Biochemist: What are the two sequences?

Structural biologist: The target is a phage tail assembly protein, possibly a single domain of it: MALLNKDAILKADDMVFEDIPVPEWGGDIRLKTMTGTQRDAFEDKSMDQRGKDPKMNLTNFRARLLALCIVNEDGRRVFSDGEITLLGQKSANVLERLFNKAREMNGMDDKDVEELTKGFSDVPKEVSTSD

The starting binder is a nanobody: QVQLQESGGGLVQAGGSLRLSCAASGSSISKYYMGWYRQAPGKQRELVAVIGSRKTKYADSVKGRFTISRDNAKNTVYLQMDSLRPEDTAVYYCNAIGPYNPDLDYWGQGTQVTVSS

This is the structural model for those sequences.
Amino acid sequence: MALLNKDAILKADDMVFEDIPVPEWGGDIRLKTMTGTQRDAFEDKSMDQRGKDPKMNLTNFRARLLALCIVNEDGRRVFSDGEITLLGQKSANVLERLFNKAREMNGMDDKDVEELTKGFSDVPKEVSTSD
Amino acid sequence: QVQLQESGGGLVQAGGSLRLSCAASGSSISKYYMGWYRQAPGKQRELVAVIGSRKTKYADSVKGRFTISRDNAKNTVYLQMDSLRPEDTAVYYCNAIGPYNPDLDYWGQGTQVTVSS
């Protein structure tokens, strides 16, 4: 396998899409993984907000991530940055469900080590399971 | 569950220095925004410093005197406190917050810093 050059890297499609049913809204939402630039911007904004007030400002935190990840069939964002407050007006339960899925897709799961260790029993998977 | 353990507090003369350490277990600190907060008697808890993956941020009252840093290999966050003043007297708390899950918000037990005049 040859080493990739710049052109090959830039042409490679490395984004992941997943359609999520949202019966509360009457259809499916398409989630797309973030680019590196989008993830950096999200993290920078989150840090700035946490440093302004002894009480962390969580207003529209979930909607802010989802506005980066919700796309139409062309892969373009459905909500702009200016529309985050509109998205934030939707059901907290629905936003949380979609938010958790978006985090999983982007490798942002914050499951602690104790929960992962709990799932790792004394009966090893490589002994009792086939792959 | 992240568990945080502070150390390095104590009594120090004004103008002196202390280094606080916050050892984390249960998860890598590289996944979290790590911070130091302090609470003086009769006052609200306030931000001292925060360190993320790419940025640091300081309260105006400590800028230039305090330095936050992290060592991901040791899973430890530090607060170097120089030119200490009596108004820096407080309980200092280490904090870990999930950058993508605000419900993951962990605090240490705190360490007392007392700066005598």

Numbering runs sequentially along each chain, without an antibody scheme. All structures and binding outcomes here are computed, not measured.

Biochemist: Where does the nanobody sit?

Structural biologist: Along a target helix bearing R39, D40, F42, E43, D44 and M47, and on nearby loops and helices. The binder's CDR2 faces acidic residues and M47, CDR1 lies over the same helix, and CDR3 reaches target F42, F61 and M108.

Biochemist: What happens with K55->R in CDR2 and I97->L in CDR3?

Structural biologist: Predicted binding is essentially unchanged, so the start remains the working design. Arginine keeps the lysine's salt bridge to target D48 and adds one to D44, while leucine rests on target R50 as isoleucine does. Both replacements preserve the chemistry, and the extra contacts bring no net benefit.

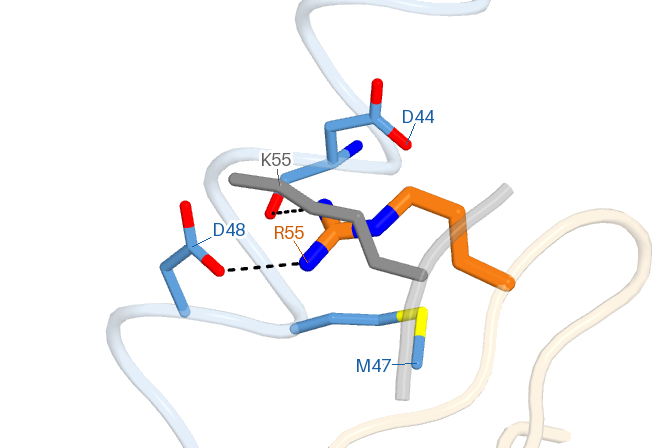
K55->R beside target D44, M47 and D48, with the old side chain gray, the new one orange and target residues blue. Throughout, dashed lines are the polar contacts of just the one model drawn; some don't hold up in repeat predictions, and the text doesn't count them.

Biochemist: And Y100->D in CDR3?

Structural biologist: The modelled interaction gets much weaker, and the mutant is dropped. The tyrosine hydrogen-bonds to target R39 and E43 and packs against F42 and M108. With aspartate, no reliable pose emerges. It is probably too short to fill that space, and would bring negative charge near target E43.

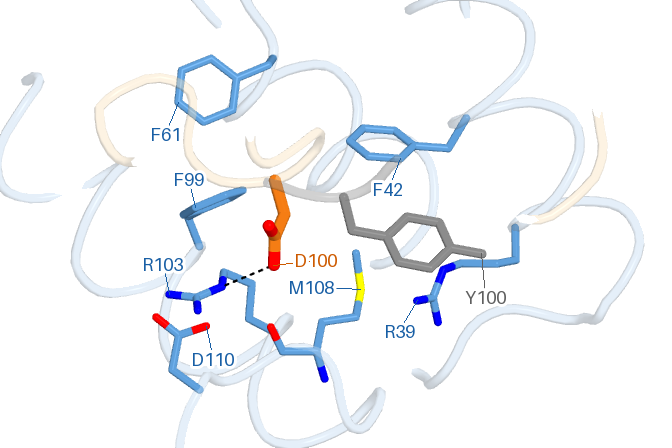
Y100->D with target residues including R39, F42 and M108.

Biochemist: What about V50->T in CDR2 with N101->T in CDR3?

Structural biologist: Predicted binding is far weaker, so neither stays. Originally the valine touches target M47 and the asparagine touches target D110. The mutant cannot be placed confidently, leaving each replacement's share unclear.

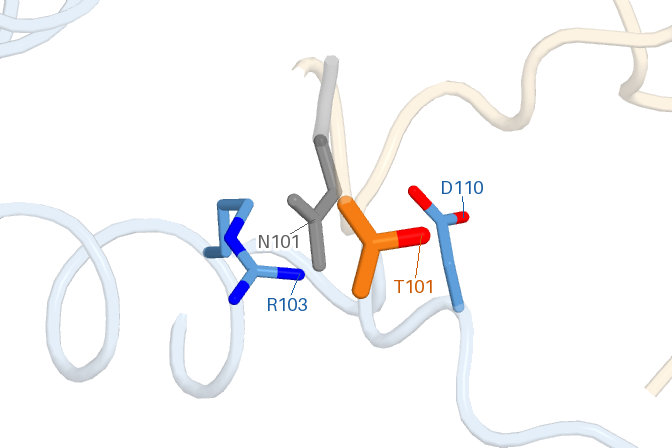
N101->T near target R103 and D110, with the mutant laid onto the earlier pose.

Biochemist: How does V50->S fare alone?

Structural biologist: It weakens the modelled interaction and is set aside. The pose is again uncertain, but serine is smaller and more polar than valine, which suggests that target M47 favors a hydrophobic neighbor here.

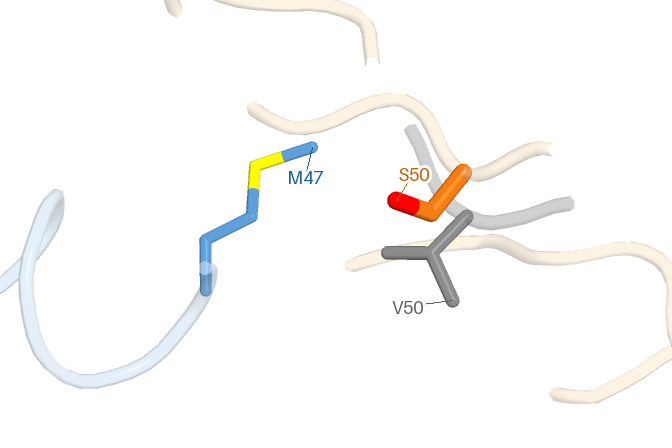
V50->S beside target M47.

Biochemist: What do S53->R in CDR2 and P99->F in CDR3 do?

Structural biologist: Predicted binding is stronger, and this mutant becomes the working design. The serine's hydrogen bond to target E43 becomes a salt bridge, a natural fit for this acidic helix. Phenylalanine, like proline, only grazes target F42 and F61. The pose also shifts, bringing binder Y33 onto target M56 and framework L47 onto target P54, so neither replacement can take sole credit.

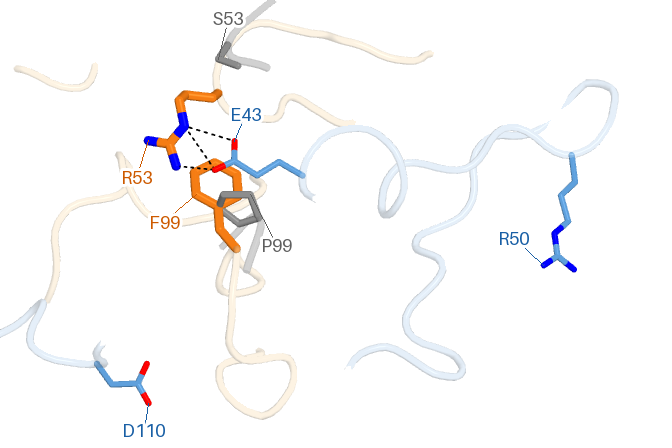
S53->R and P99->F with target E43, R50 and D110.

Biochemist: And K31->R in CDR1?

Structural biologist: The modelled interaction gets stronger, so the arginine is carried forward. Lysine only brushes the target around D112. In a shifted pose, arginine hydrogen-bonds to the backbone of target G107 and packs on V113. Its longer reach and broader hydrogen-bonding group may outweigh the like charge of nearby target R39.

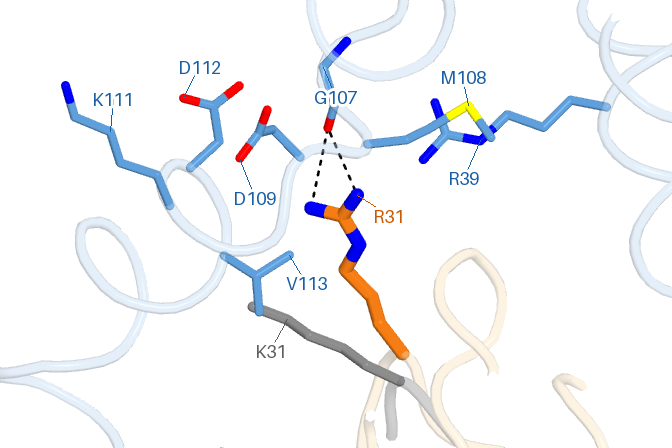
K31->R with target residues including R39, G107 and V113.

Biochemist: What comes of F99->I and D105->N, both in CDR3?

Structural biologist: Predicted binding is weaker, and the working design stands. Isoleucine lies against target E43, as phenylalanine now does, and neither residue at 105 makes steady contact. The binder shifts, though: its R31 loses the bond to target G107 and its Y100 leaves target F42. The cost may therefore be indirect.

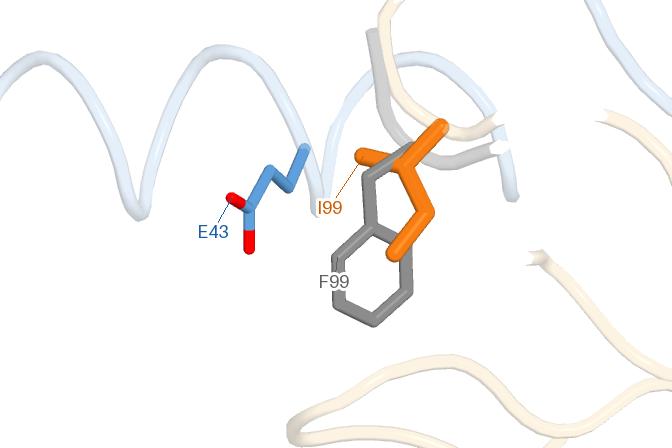
F99->I beside target E43.

Biochemist: How about S27->L in CDR1 with G52->D in CDR2?

Structural biologist: The modelled interaction becomes much weaker, and both are discarded. Position 27 has little contact either way. Glycine 52 barely reaches target M47, whereas aspartate presses against it and sits near target D44. Charge repulsion is a plausible cause, though not isolated, and the shifted pose also takes binder V50 off target M56.

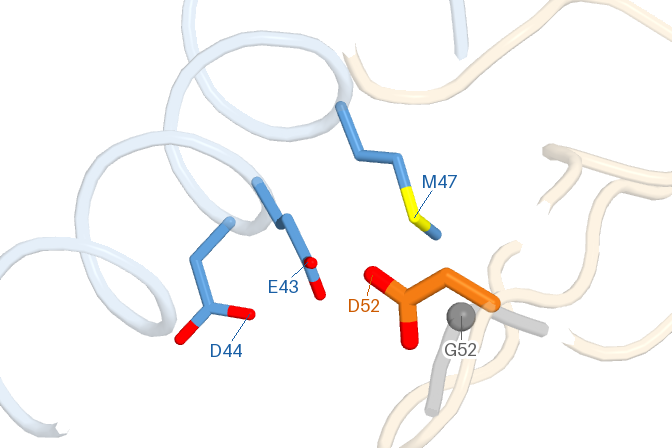
G52->D near target E43, D44 and M47.

Biochemist: And S27->D with Y33->W, both in CDR1?

Structural biologist: This mutant's predicted binding is far weaker, so it goes no further. The serine is peripheral, but the tyrosine nestles against target E43, S46, M47 and M56. Tryptophan may be too bulky there, although without a dependable pose I cannot separate that from the added charge.

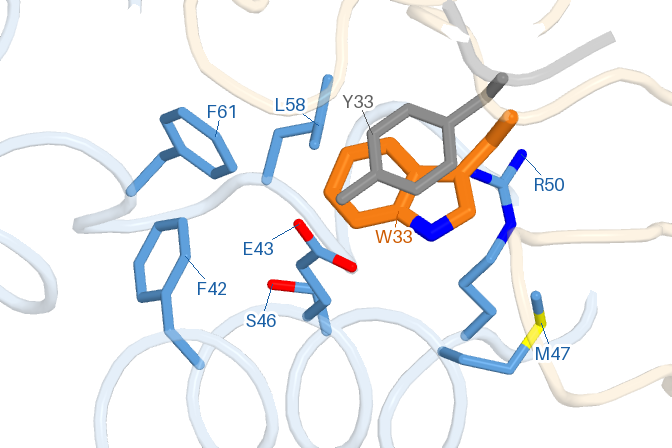
Y33->W with target residues including E43, S46 and M47.

Biochemist: What is the result of R31->G in CDR1 and N101->Q in CDR3?

Structural biologist: A much weaker modelled interaction, and neither is kept. Glycine gives up the arginine's hold on target G107 and V113. Glutamine trades the asparagine's hydrogen bond to target D110 for packing on R103. As the pose moves, binder V50 also loses target M56, so several losses may contribute.

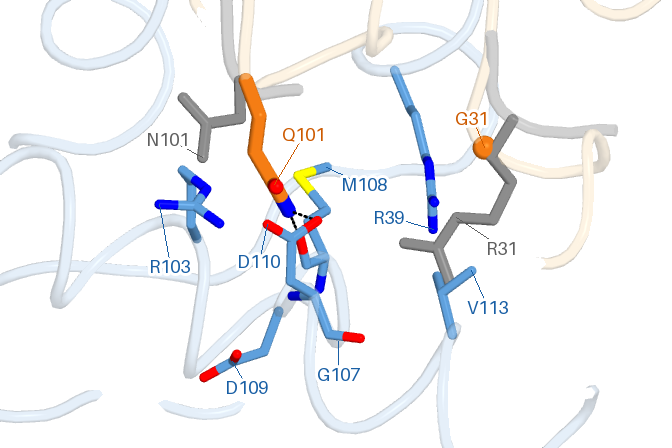
R31->G and N101->Q with target residues including R103, G107, D110 and V113.

Biochemist: What about F99->V with Y100->Q?

Structural biologist: Predicted binding is far weaker, leaving the working design as it is. Valine still touches target E43, but glutamine keeps only M108 among the tyrosine's partners, losing R39, F42 and E43. That suggests a polar group cannot stand in for the ring, though the valine may contribute.

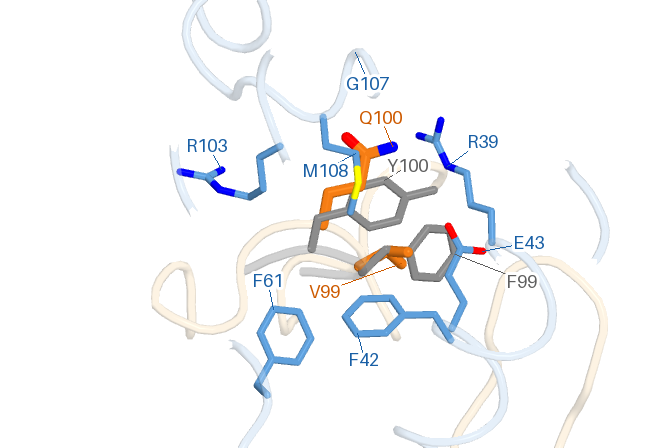
F99->V and Y100->Q with target residues including R39, F42, E43 and M108.

Biochemist: And Y33->F in CDR1 with K57->L in CDR2?

Structural biologist: The modelled interaction gets stronger, making this the working design. Phenylalanine keeps the packing on target E43, S46, M47 and M56 while giving up a hydrogen bond to the E43 backbone. Leucine only skims target M47, which the lysine packs against. The pose adjusts, and binder R54 gains a salt bridge and a backbone hydrogen bond to target D40. That may explain the gain, but not which replacement causes it.

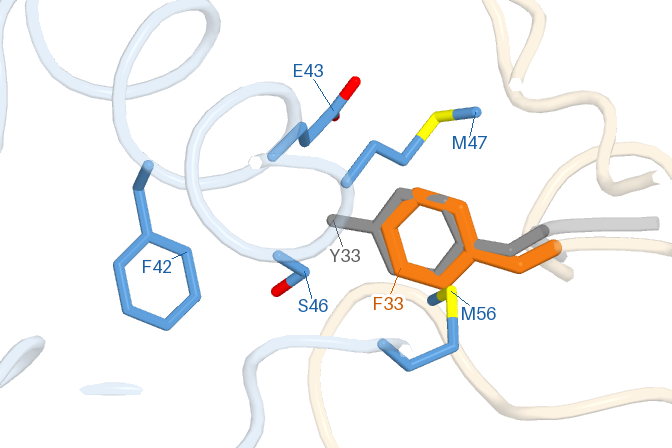
Y33->F with target residues including E43, S46, M47 and M56.

Biochemist: How do Y100->V and D103->N in CDR3 fare?

Structural biologist: Predicted binding is much weaker, and both are dropped. Valine lacks the tyrosine's reach and hydroxyl, while asparagine removes the charge that pairs with target R62. Either could matter, and no trustworthy pose is available to tell.

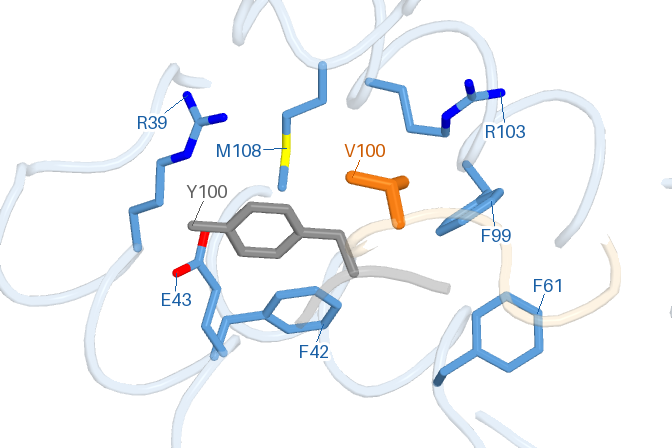
Y100->V with target residues including R39, F42, E43 and M108.

Biochemist: What does L57->V do?

Structural biologist: The modelled interaction gets weaker, so leucine stays. Valine actually packs more closely, against target M47, Q49 and P54. However, binder R54 loses its salt bridge to target E43, and binder K55 loses its own to target D48. Closer local packing seems to come at the expense of neighboring charge pairs.

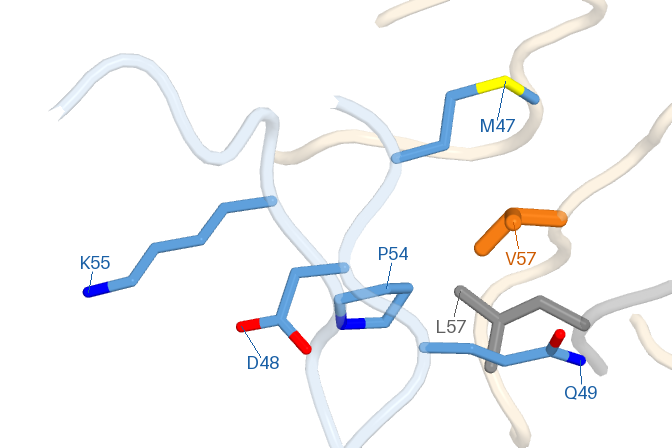
L57->V with target residues including M47, Q49 and P54.

Biochemist: And F33->Y together with Y100->F?

Structural biologist: Predicted binding is far weaker, and the working design is retained. Both rings keep their packing. Position 33 regains its bond to the target E43 backbone, while position 100 loses its hydrogen bonds to target R39 and E43. Since earlier working designs tolerate Y33, I suspect the missing hydroxyl at 100, though this pair does not isolate it.

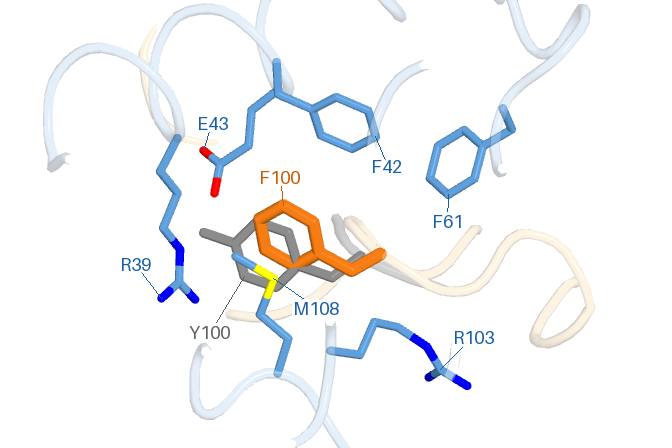
Y100->F with target residues including R39, F42, E43 and M108.

Biochemist: What happens with I97->D and Y100->E in CDR3?

Structural biologist: The modelled interaction gets much weaker, and neither is adopted. The isoleucine lies lightly against hydrophobic target M56 and L58, and the tyrosine bonds to acidic target E43. Neither setting seems suited to a carboxylate, but the mutant's placement is too uncertain to confirm that.

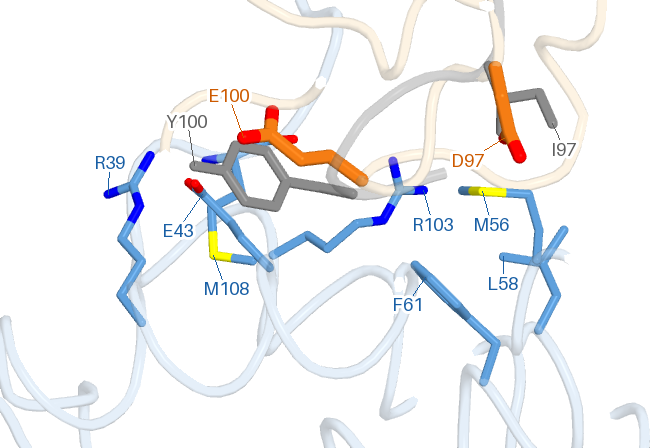
I97->D and Y100->E with target residues including E43, M56 and L58, the mutant laid onto the earlier pose.

Biochemist: And R54->W in CDR2 with N101->T in CDR3?

Structural biologist: Predicted binding is much weaker, so these are left out. The arginine forms salt bridges with target D40, E43 and D44, whereas tryptophan hardly touches that patch. Threonine also loosens the asparagine's contact with target R103. The lost charge is a likely contributor, but N101->T appears in an earlier much weaker mutant too.

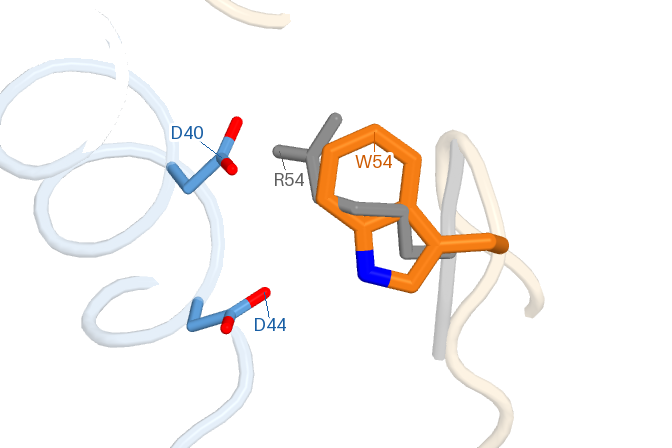
R54->W near target D40 and D44, with the old binder laid onto the new pose.

Biochemist: Which design comes out best overall?

Structural biologist: The one carrying K31->R, Y33->F, S53->R, K57->L and P99->F. Its predicted binding is far stronger than the start's, with a confidently modelled interface: QVQLQESGGGLVQAGGSLRLSCAASGSSISRYFMGWYRQAPGKQRELVAVIGRRKTLYADSVKGRFTISRDNAKNTVYLQMDSLRPEDTAVYYCNAIGFYNPDLDYWGQGTQVTVSS

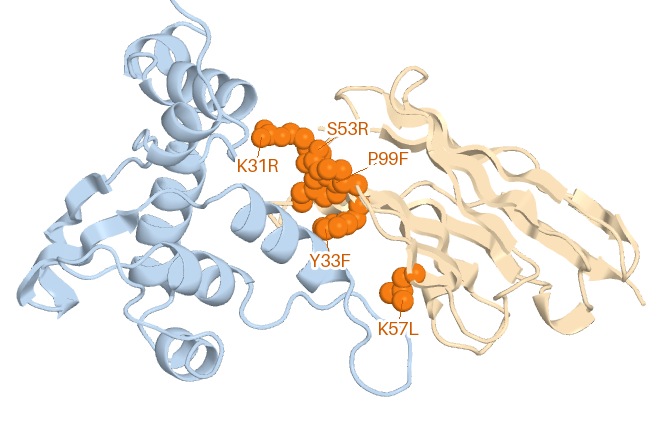
The whole final complex, with the target pale blue, the binder pale orange and side chains that differ from the start as orange spheres.

Biochemist: So what does this target want from a binder?

Structural biologist: The predictions favor positive CDR2 side chains, R53, R54 and K55, facing target D40, E43, D44 and D48. They favor tyrosine at binder 100, packing on target F42 and M108 while hydrogen-bonding to R39 and E43; every mutant replacing it has much weaker predicted binding. Target M47 and M56 suit hydrophobic partners, here binder F33 and V50. Arginine at binder 31 reaches the target G107 backbone, and leucine beats valine at 57.

The predictions argue against polar residues at binder 50 and, less surely because the replacements come in pairs, against an acid at 52, tryptophan at 33 or 54, and changing N101. Extra contacts are not favored when they cost the charge pairs along the acidic helix.